Nanobody variants against a bacterial DsrE family protein

This site on a bacterial DsrE family protein poses a mixed chemical problem. A helix places charged side chains beside small nonpolar ones, and the neighbouring loops and strands offer backbone groups, glutamines and an aspartate. A nanobody has to cover the nonpolar surface while finding partners for the polar groups it takes away from water.

Target sequence: MRHLSPLIALALLAPAAGAQQRSQSGPIIHSTGAVYALPSPDFETARDQEYKVAFEIGSASPSPDRLNVSLNTVARYLNMHAQAGVPTDQIHAAVVVHGTAGWEMLDDDAYRERPGVENPNSELIRELVASGAQVILCGQTAAGRGIPTDRLADGVQLSLSAMTAFLVLQEEGYRVNPW

Starting nanobody sequence: EVQLVESGGGLVQPGGSLRLSCAASGRISSFFTVAWYRQAPGKGRELVAGILSNGFKDYADSVKGRFTISRDNAKNTLYLQMNSLRPEDTAVYYCVAAKEYKRGRKFFDEDAMDYWGQGTLVTVSS

Modelled complex:
């Protein structure tokens, strides 16, 4: 009779700096948009304030199978304010898409025809629209690049131009901040 | 629990107008999706127009430019203004709603809808 206990080597994995910070998605966007907890920032996040931001996205992801990080930034904006205790009905986003990013507004079938992969942004776009965000494609971009506007992802709106969309959004109180 | 009641149907001549109304027992502003579907005799149901909680509106190609969907949250009512009516618009019109986004479904797809009204008949005939 023999009893052999395997030695379990406990490897202490030292996480890299920055990689140790744990971030969480939700509660608005679940597929992405993870943000880090900051329980006591000195610059106060007012929770009784309306937050309205219009984002400009002009460049596609460098790889056709990877999420556009600028779209992820919109998701993070929504999640970070909700996690900070801002009521979700006070958190508003708009996304104005132009340039090469216009191709990323296609539904999966149309998008797949060019790079041969499904649109990596599809679920995020659906979640953004479902959250109440405006997702707007510049009509000049669509016309000039030949983007088929009858094959856009569900809930994507077509505007006359990105410039027009920003003017209309600013009349509605959206801020256009550097990102 | 949620009830949707349509009204405003009737007989109208080609080129005429009708305005459909849908009263909701719950708060219409709490729904992610509200829409109008129709079913012509012997045909399947088809989307006519829809509106999302963010105000995005979509229309079937056959009604674009002629029909306008709207909602009045204060009156708790969804409307469909139908102009330039054609005989092919003859159908039972249903008010429909979904409470929340359903992953993997298009926003206005029939199988995304939770609640259906009883319908109101629209007849477009000479």
């Amino acid at each position: 009779m023999r009893h052999l206990s395997p030695l379990i080597a406990l490897a202490l994995l030292a996480p890299a700096a920055g990689a140790q910070q744990r971030s969480q998605s939700g509660p608005i966007i679940h597929s992405t948009g993870a943000v880090y907890a900051l329980p006591s920032p000195d610059f106060e996040t007012a929770r009784d304030q309306e937050y309205k931001v219009a984002f400009e996205i002009g460049s596609a992801s460098p790889s056709p199978d990877r999420l556009n990080v600028s779209l992820n930034t919109v998701a993070r904006y929504l999640n970070m304010h909700a996690q900070a205790g801002v009521p979700t009905d006070q958190i508003h986003a708009a996304v104005v898409v132009h340039g090469t990013a216009g191709w990323e507004m296609l539904d999966d079938d149309a998008y797949r025809e060019r790079p041969g992969v499904e649109n990596p942004n599809s679920e995020l776009i659906r979640e953004l629209v479902a959250s109440g965000a405006q997702v707007i494609l510049c009509g000049q971009t669509a016309a000039g690049r030949g983007i088929p506007t009858d094959r856009l992802a569900d809930g994507v709106q077509l505007s006359l131009s990105a410039m027009t969309a920003f003017l209309v959004l600013q009349e509605e109180g959206y801020r256009v901040n550097p990102w | 629990e949620v009830q949707l009641v349509e009204s405003g149907g009737g007989l109208v001549q080609p080129g005429g107008s009708l305005r459909l109304s849908c009263a909701a027992s719950g708060r219409i502003s709490s729904f992610f999706t509200v829409a109008w579907y129709r079913q012509a005799p012997g045909k399947g149901r088809e989307l006519v127009a829809g509106i999302l909680s963010n105000g995005f509106k979509d229309y079937a190609d056959s009604v674009k430019g002629r029909f306008t969907i709207s909602r009045d949250n204060a009156k708790n009512t969804l409307y469909l203004q139908m102009n330039s009516l054609r005989p092919e618009d003859t159908a039972v019109y249903y008010c429909v709603a979904a409470k929340e986004y359903k992953r993997g479904r298009k926003f206005f797809d029939e199988d995304a809808m939770d609640y259906w009204g009883q319908g109101t008949l629209v007849t477009v005939s000479s």

All structures and binding effects here are model predictions, and experiments might show otherwise. Residues are numbered sequentially along each chain, not by an antibody scheme.

In the starting design, the first baseline, Phe32 of CDR1 rests on target Ala130. In CDR2, Asn54 meets target Gly132 and hydrogen bonds to the Ala133 backbone, while Phe56 covers target Gly155 and Gln157. In CDR3, Tyr101 lies against target Arg126 and Ala130, Arg103 forms a salt bridge with target Glu123, and Phe107 spans the target's helix and its Asp154 loop.

Candidate 1. Editing Phe107 to Tyr in CDR3 is predicted to diminish binding. The phenylalanine sits against target Arg126, Val129, Asp154 and Gly155, and its backbone hydrogen bonds to Asp154. The added hydroxyl may be hard to accommodate there, but the variant has no reliable pose in which to check. The baseline stays.

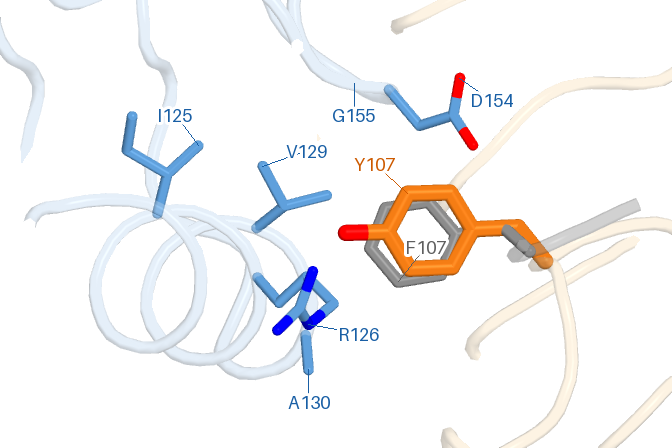
Phe107 to Tyr, with the old side chain gray, the new one orange, and target residues including Arg126, Val129 and Asp154 blue. In every panel, a dashed line is a polar contact in that particular model; the text goes by what most predictions agree on, which may be fewer bonds.

Candidate 2. Phe32 to Val, in CDR1, is predicted to boost binding greatly. Either side chain touches target Ala130, so the differences lie elsewhere. Binder Ser53 gains hydrogen bonds to the backbone of target Val129 and Ala130, Tyr101 reaches target Glu127, and Phe107 leaves target Gly155. The smaller valine plausibly lets the neighbouring loops settle against the helix. This becomes the baseline.

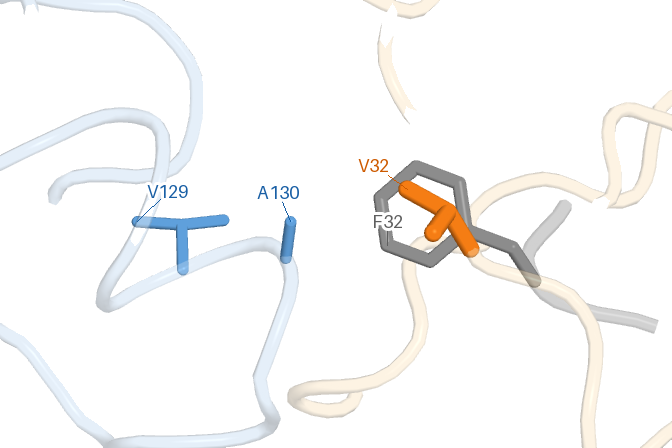
Phe32 to Val beside target Val129 and Ala130.

Candidate 3. Together, Val32 to Phe in CDR1 and Ser53 to Gly in CDR2 are predicted to diminish binding. Phe32 still meets target Ala130, but glycine lacks the hydroxyl that bonded to the helix backbone. Binder Tyr101, Lys106 and Phe107 also lose touch with target Glu127, Asp154 and Ala130, respectively. Candidate 2 makes the returning ring a likely contributor, while the glycine's own effect is unresolved. Neither edit is kept.

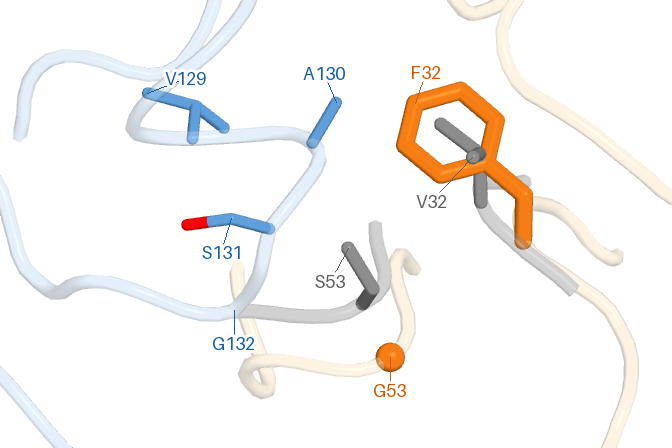
Val32 to Phe and Ser53 to Gly along target Val129 through Gly132.

Candidate 4. Tyr101 to Arg and Phe107 to Arg, both in CDR3, are predicted to diminish binding sharply. In the baseline these rings share target Arg126 and Ala130, and Tyr101 hydrogen bonds to target Glu123. The variant cannot be placed with confidence. Trading aromatic surface for positive charge beside a target arginine is a plausible cause, though the edits cannot be separated. The baseline is unchanged.

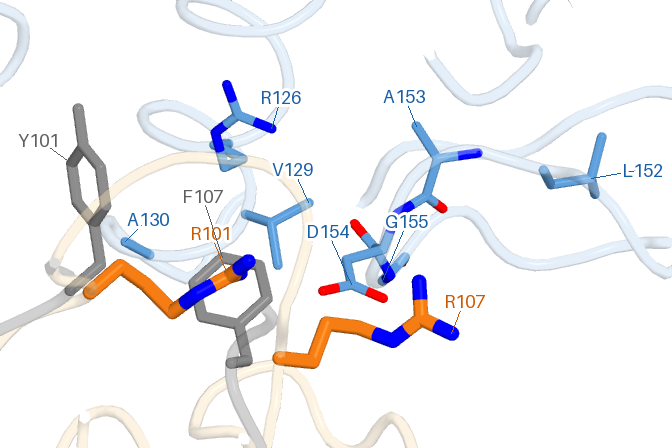
Tyr101 to Arg and Phe107 to Arg, laid onto the earlier pose near target Arg126, Ala130 and Asp154.

Candidate 5. The CDR2 pair Ser53 to Gly and Asp58 to Lys is predicted to boost binding. Asp58 had no stable partner, whereas Lys58 forms a salt bridge with target Asp154. Gly53 gives up the serine's hydrogen bonds and only grazes target Gly132. Binder Leu52 now meets target Val129, and Phe56 and Phe108 meet Asp154. Meanwhile, binder Arg103 loses its salt bridge, and Lys106 and the Phe107 backbone let go of Asp154. Charge complementarity may outweigh these losses, but the lysine is not tested alone. Both edits enter the baseline.

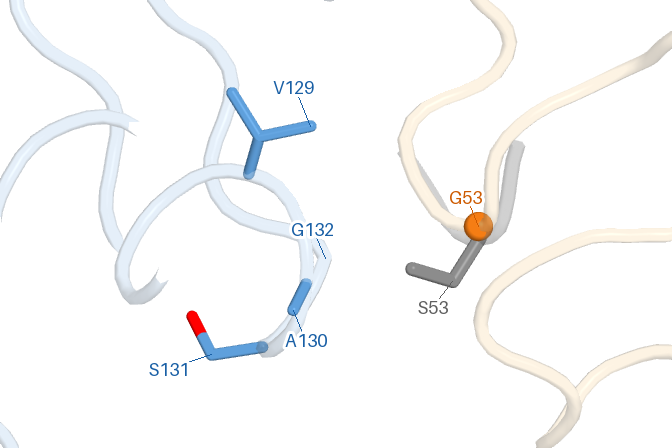
Ser53 to Gly near target Val129, Ala130, Ser131 and Gly132.

Candidate 6. With Lys58 to Asn in CDR2 and Phe107 to Pro in CDR3, binding is predicted to diminish greatly. Neutral asparagine cannot keep the salt bridge to target Asp154. Proline removes the ring covering target Arg126, Val129 and Ala130, and restricts the backbone as well. Either could matter, and no dependable pose emerges. The baseline holds.

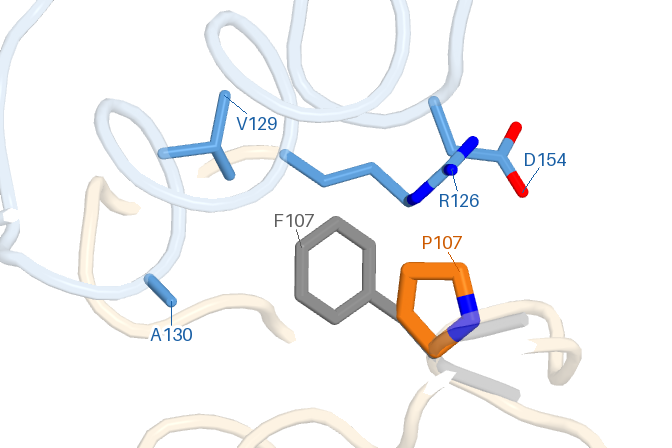
Phe107 to Pro, overlaid on the earlier pose beside target Arg126, Val129, Ala130 and Asp154.

Candidate 7. Gly53 to Met in CDR2, with Phe107 to Asn in CDR3, is predicted to boost binding. Methionine lies across target Ser131 and Gly132, where glycine hardly reached. Asn107 exchanges the ring's packing on the helix for a hydrogen bond to the backbone of target Arg126. Binder Asn54 gains contact with target Val129, Lys58 settles against target Asp154, and the Gly104 backbone bonds to target Glu123, although Phe56 leaves target Gln157. Added CDR2 surface and a better seated CDR3 may both contribute. The pair is carried forward as the baseline.

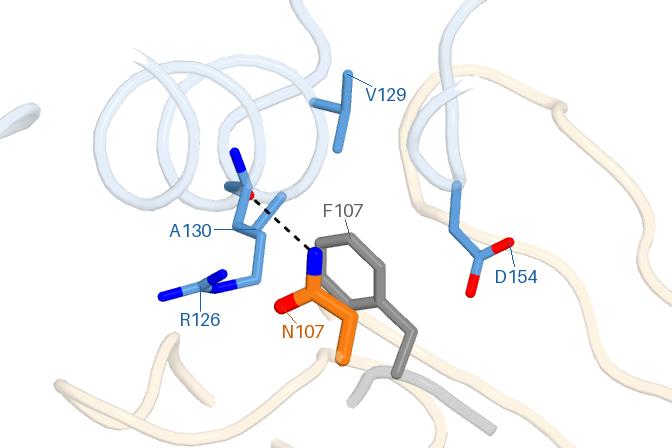
Phe107 to Asn among target Arg126, Val129, Ala130 and Asp154.

Candidate 8. Combining Asn54 to Gln in CDR2 with Tyr101 to Lys in CDR3 is predicted to diminish binding severely. Asn54 hydrogen bonds to the backbone of target Ala133 and Gly155, while its own backbone bonds to target Gln134. Glutamine's extra methylene could put the amide out of register. Lysine, for its part, lacks the ring that covers target Glu123, Arg126, Glu127 and Ala130. Without a trustworthy pose, both explanations remain inferences. The edits are dropped.

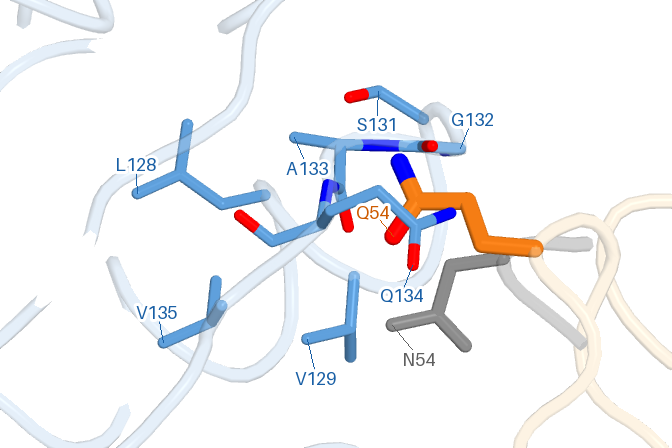
Asn54 to Gln, laid onto the earlier pose near target Val129, Gly132, Ala133 and Gln134.

Candidate 9. In CDR2, Asn54 to Tyr and Phe56 to His are predicted to diminish binding greatly. Tyrosine is probably too large to reproduce the asparagine's hydrogen bonds. Histidine is smaller and more polar than the phenylalanine lying over target Asp154, Gly155 and Val156. The variant's placement is uncertain, and neither edit can be singled out. The baseline remains.

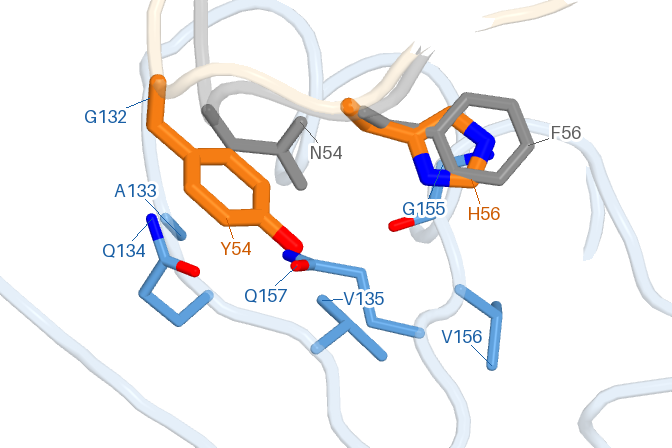
Asn54 to Tyr and Phe56 to His, overlaid on the earlier pose by target Gly132, Ala133, Gly155 and Val156.

Candidate 10. The CDR1 edit Val32 to Trp is predicted to diminish binding steeply. Valine rests on target Ala130, while the tryptophan variant finds no convincing pose. Since phenylalanine also fares worse than valine, the likely lesson is that large rings here crowd the approach to the helix. Val32 stays.

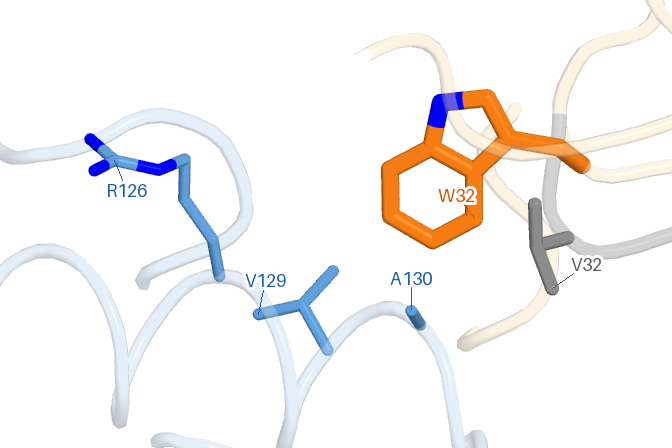
Val32 to Trp beside target Arg126, Val129 and Ala130.

Candidate 11. Phe56 to His and Lys58 to Tyr, both in CDR2, are predicted to diminish binding by a wide margin. The baseline residues converge on target Asp154, with Phe56 covering its loop and Lys58 pairing with its charge. The edits reduce nonpolar surface at one position and remove positive charge at the other, which may loosen that hold. No reliable pose is available to confirm this, and neither edit is retained.

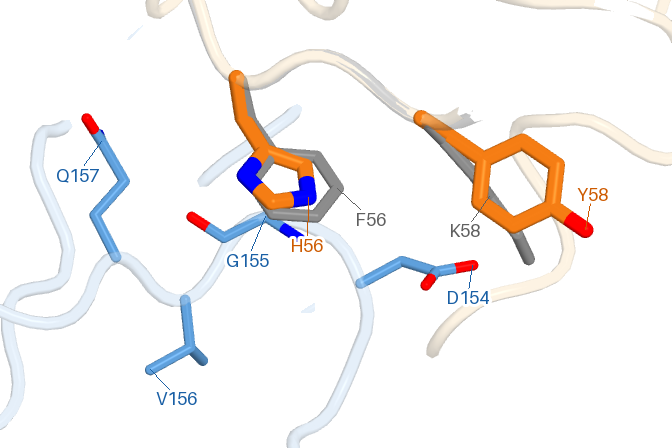
Phe56 to His and Lys58 to Tyr, laid onto the earlier pose along target Asp154 through Gln157.

Candidate 12. After Asn54 to Tyr in CDR2 and Arg103 to Tyr in CDR3, binding is predicted to diminish sharply. The new contacts cannot be assigned with confidence. In the baseline, Arg103 only brushes target Glu123, whereas Asn54 is closely engaged with the target backbone. Position 54 is therefore the likelier cause, though it is not isolated. The baseline stands.

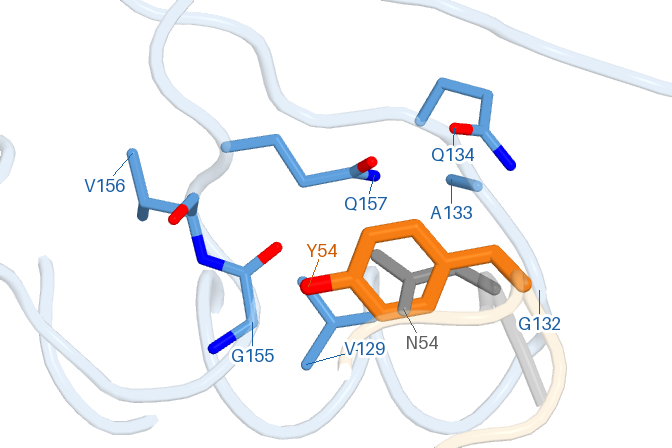
Asn54 to Tyr, overlaid on the earlier pose near target Gly132, Ala133, Gln134 and Gly155.

Candidate 13. The adjacent CDR2 edits Met53 to Gln and Asn54 to Thr are predicted to diminish binding greatly. Gln53 replaces methionine's packing with a hydrogen bond to the backbone of target Gly132. Thr54 still touches target Val129 and Gly132, but the bonds to Ala133, Gln134 and Gly155 disappear, and binder Phe56 loses target Val156. This suggests that packing at position 54 is insufficient without the amide, although losing methionine may also cost. Both edits are set aside.

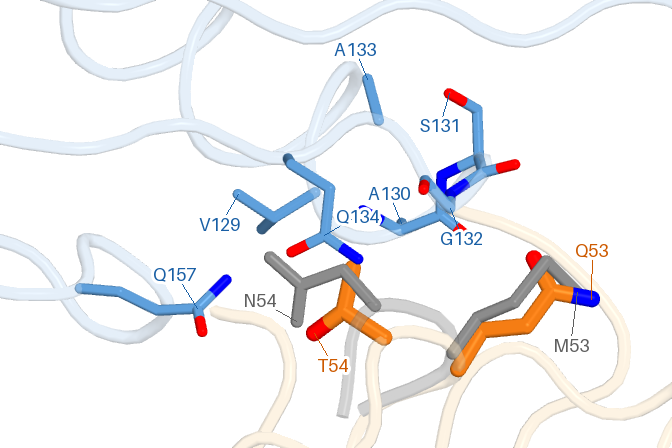
Met53 to Gln and Asn54 to Thr beside target Val129 through Gln134.

Candidate 14. Within CDR3, Lys106 to Phe and Asn107 to Met are predicted to diminish binding. Position 106 keeps its contact with target Arg126. Met107 covers target Arg126, Val129 and Ala130 but gives up asparagine's bond to the backbone. Binder Tyr101 gains a hydrogen bond to Arg126, while Gly104 loses its bond to target Glu123, and Asn54 and Lys58 lose packing against target Val129 and Asp154, respectively. The added nonpolar contact apparently does not repay these losses. The baseline is kept.

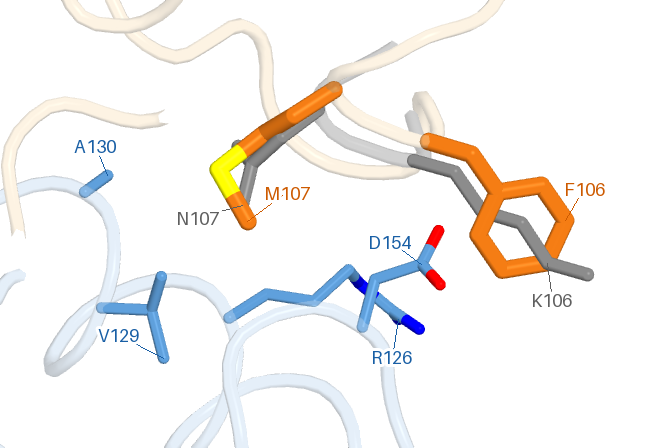
Lys106 to Phe and Asn107 to Met near target Arg126, Val129, Ala130 and Asp154.

Candidate 15. On its own, Asn107 to Tyr in CDR3 is predicted to diminish binding severely. Tyr107 keeps a hydrogen bond to the target Arg126 backbone and adds packing against Arg126, Val129 and Asp154. Binder Tyr101 also bonds to Arg126, and Arg103 regains its salt bridge with target Glu123. However, the backbones of binder Gly104 and Arg105 lose their bonds to Glu123 and Arg126, and Asn54 leaves target Val129. The ring may displace CDR3, but the contacts do not fully explain so large an effect. Asn107 stays.

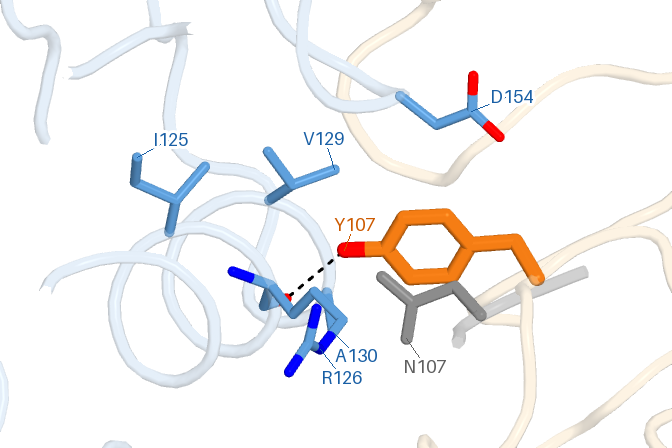
Asn107 to Tyr among target Ile125, Arg126, Val129, Ala130 and Asp154.

Candidate 16. Changing Asn107 to Glu in CDR3 is predicted to diminish binding. Glutamate rests on target Arg126 without the bond to its backbone, and brings negative charge close to target Asp154. Binder Arg103 pairs with target Glu123 and Leu52 reaches Asp154, but the Gly104 and Arg105 backbone bonds are lost again, as is Asn54's contact with target Val129. Repulsion and a shifted loop could both contribute. The edit is not kept.

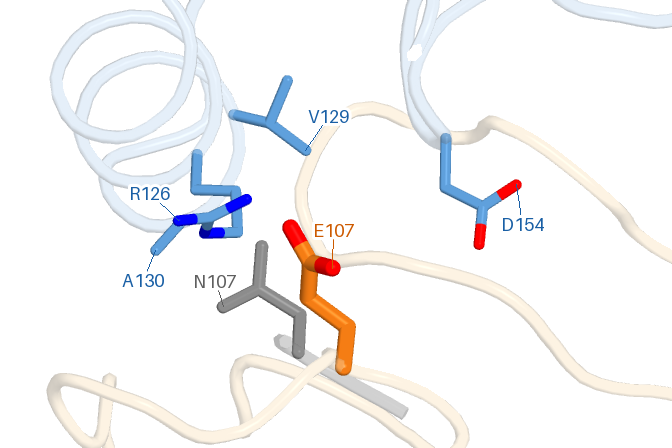
Asn107 to Glu beside target Arg126, Val129, Ala130 and Asp154.

The best design overall is candidate 7, which differs from the start by Phe32 to Val, Ser53 to Met, Asp58 to Lys and Phe107 to Asn. Its interface is modelled with confidence, and it is predicted to bind far better than the starting nanobody.

Final sequence: EVQLVESGGGLVQPGGSLRLSCAASGRISSFVTVAWYRQAPGKGRELVAGILMNGFKKYADSVKGRFTISRDNAKNTLYLQMNSLRPEDTAVYYCVAAKEYKRGRKNFDEDAMDYWGQGTLVTVSS

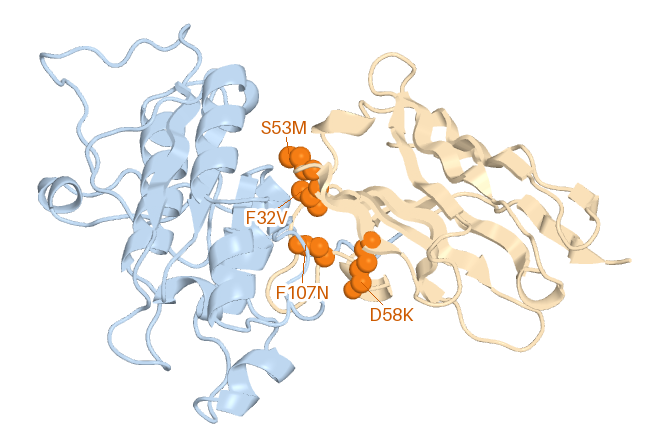
The whole final complex, with the target pale blue, the binder pale orange, and side chains that differ from the start as orange spheres.

Against this target, the predictions favor a binder that holds the helix and the adjacent loops together, with extensive hydrogen bonding to the target backbone. In CDR2, they favor Asn54 for the backbone of target Ala133 and Gly155, Met53 over target Ser131 and Gly132, a nonpolar ring at position 56 along target Asp154 to Val156, and a positive Lys58 facing Asp154. In CDR3, they favor aromatic Tyr101 across the helix. These preferences all come from paired edits, so their individual weights are uncertain.

Single edits give firmer support to a compact valine at binder position 32, against target Ala130, and to asparagine over tyrosine or glutamate at position 107. That small neutral amide accompanies a CDR3 whose backbone bonds to target Glu123 and Arg126. The predictions argue against large rings at position 32, tyrosine or negative charge at 107, and combinations that replace Asn54, Phe56, Lys58 or Tyr101. Extra side-chain packing at 107 does not improve predicted binding when it comes with the loss of CDR3's backbone hydrogen bonds.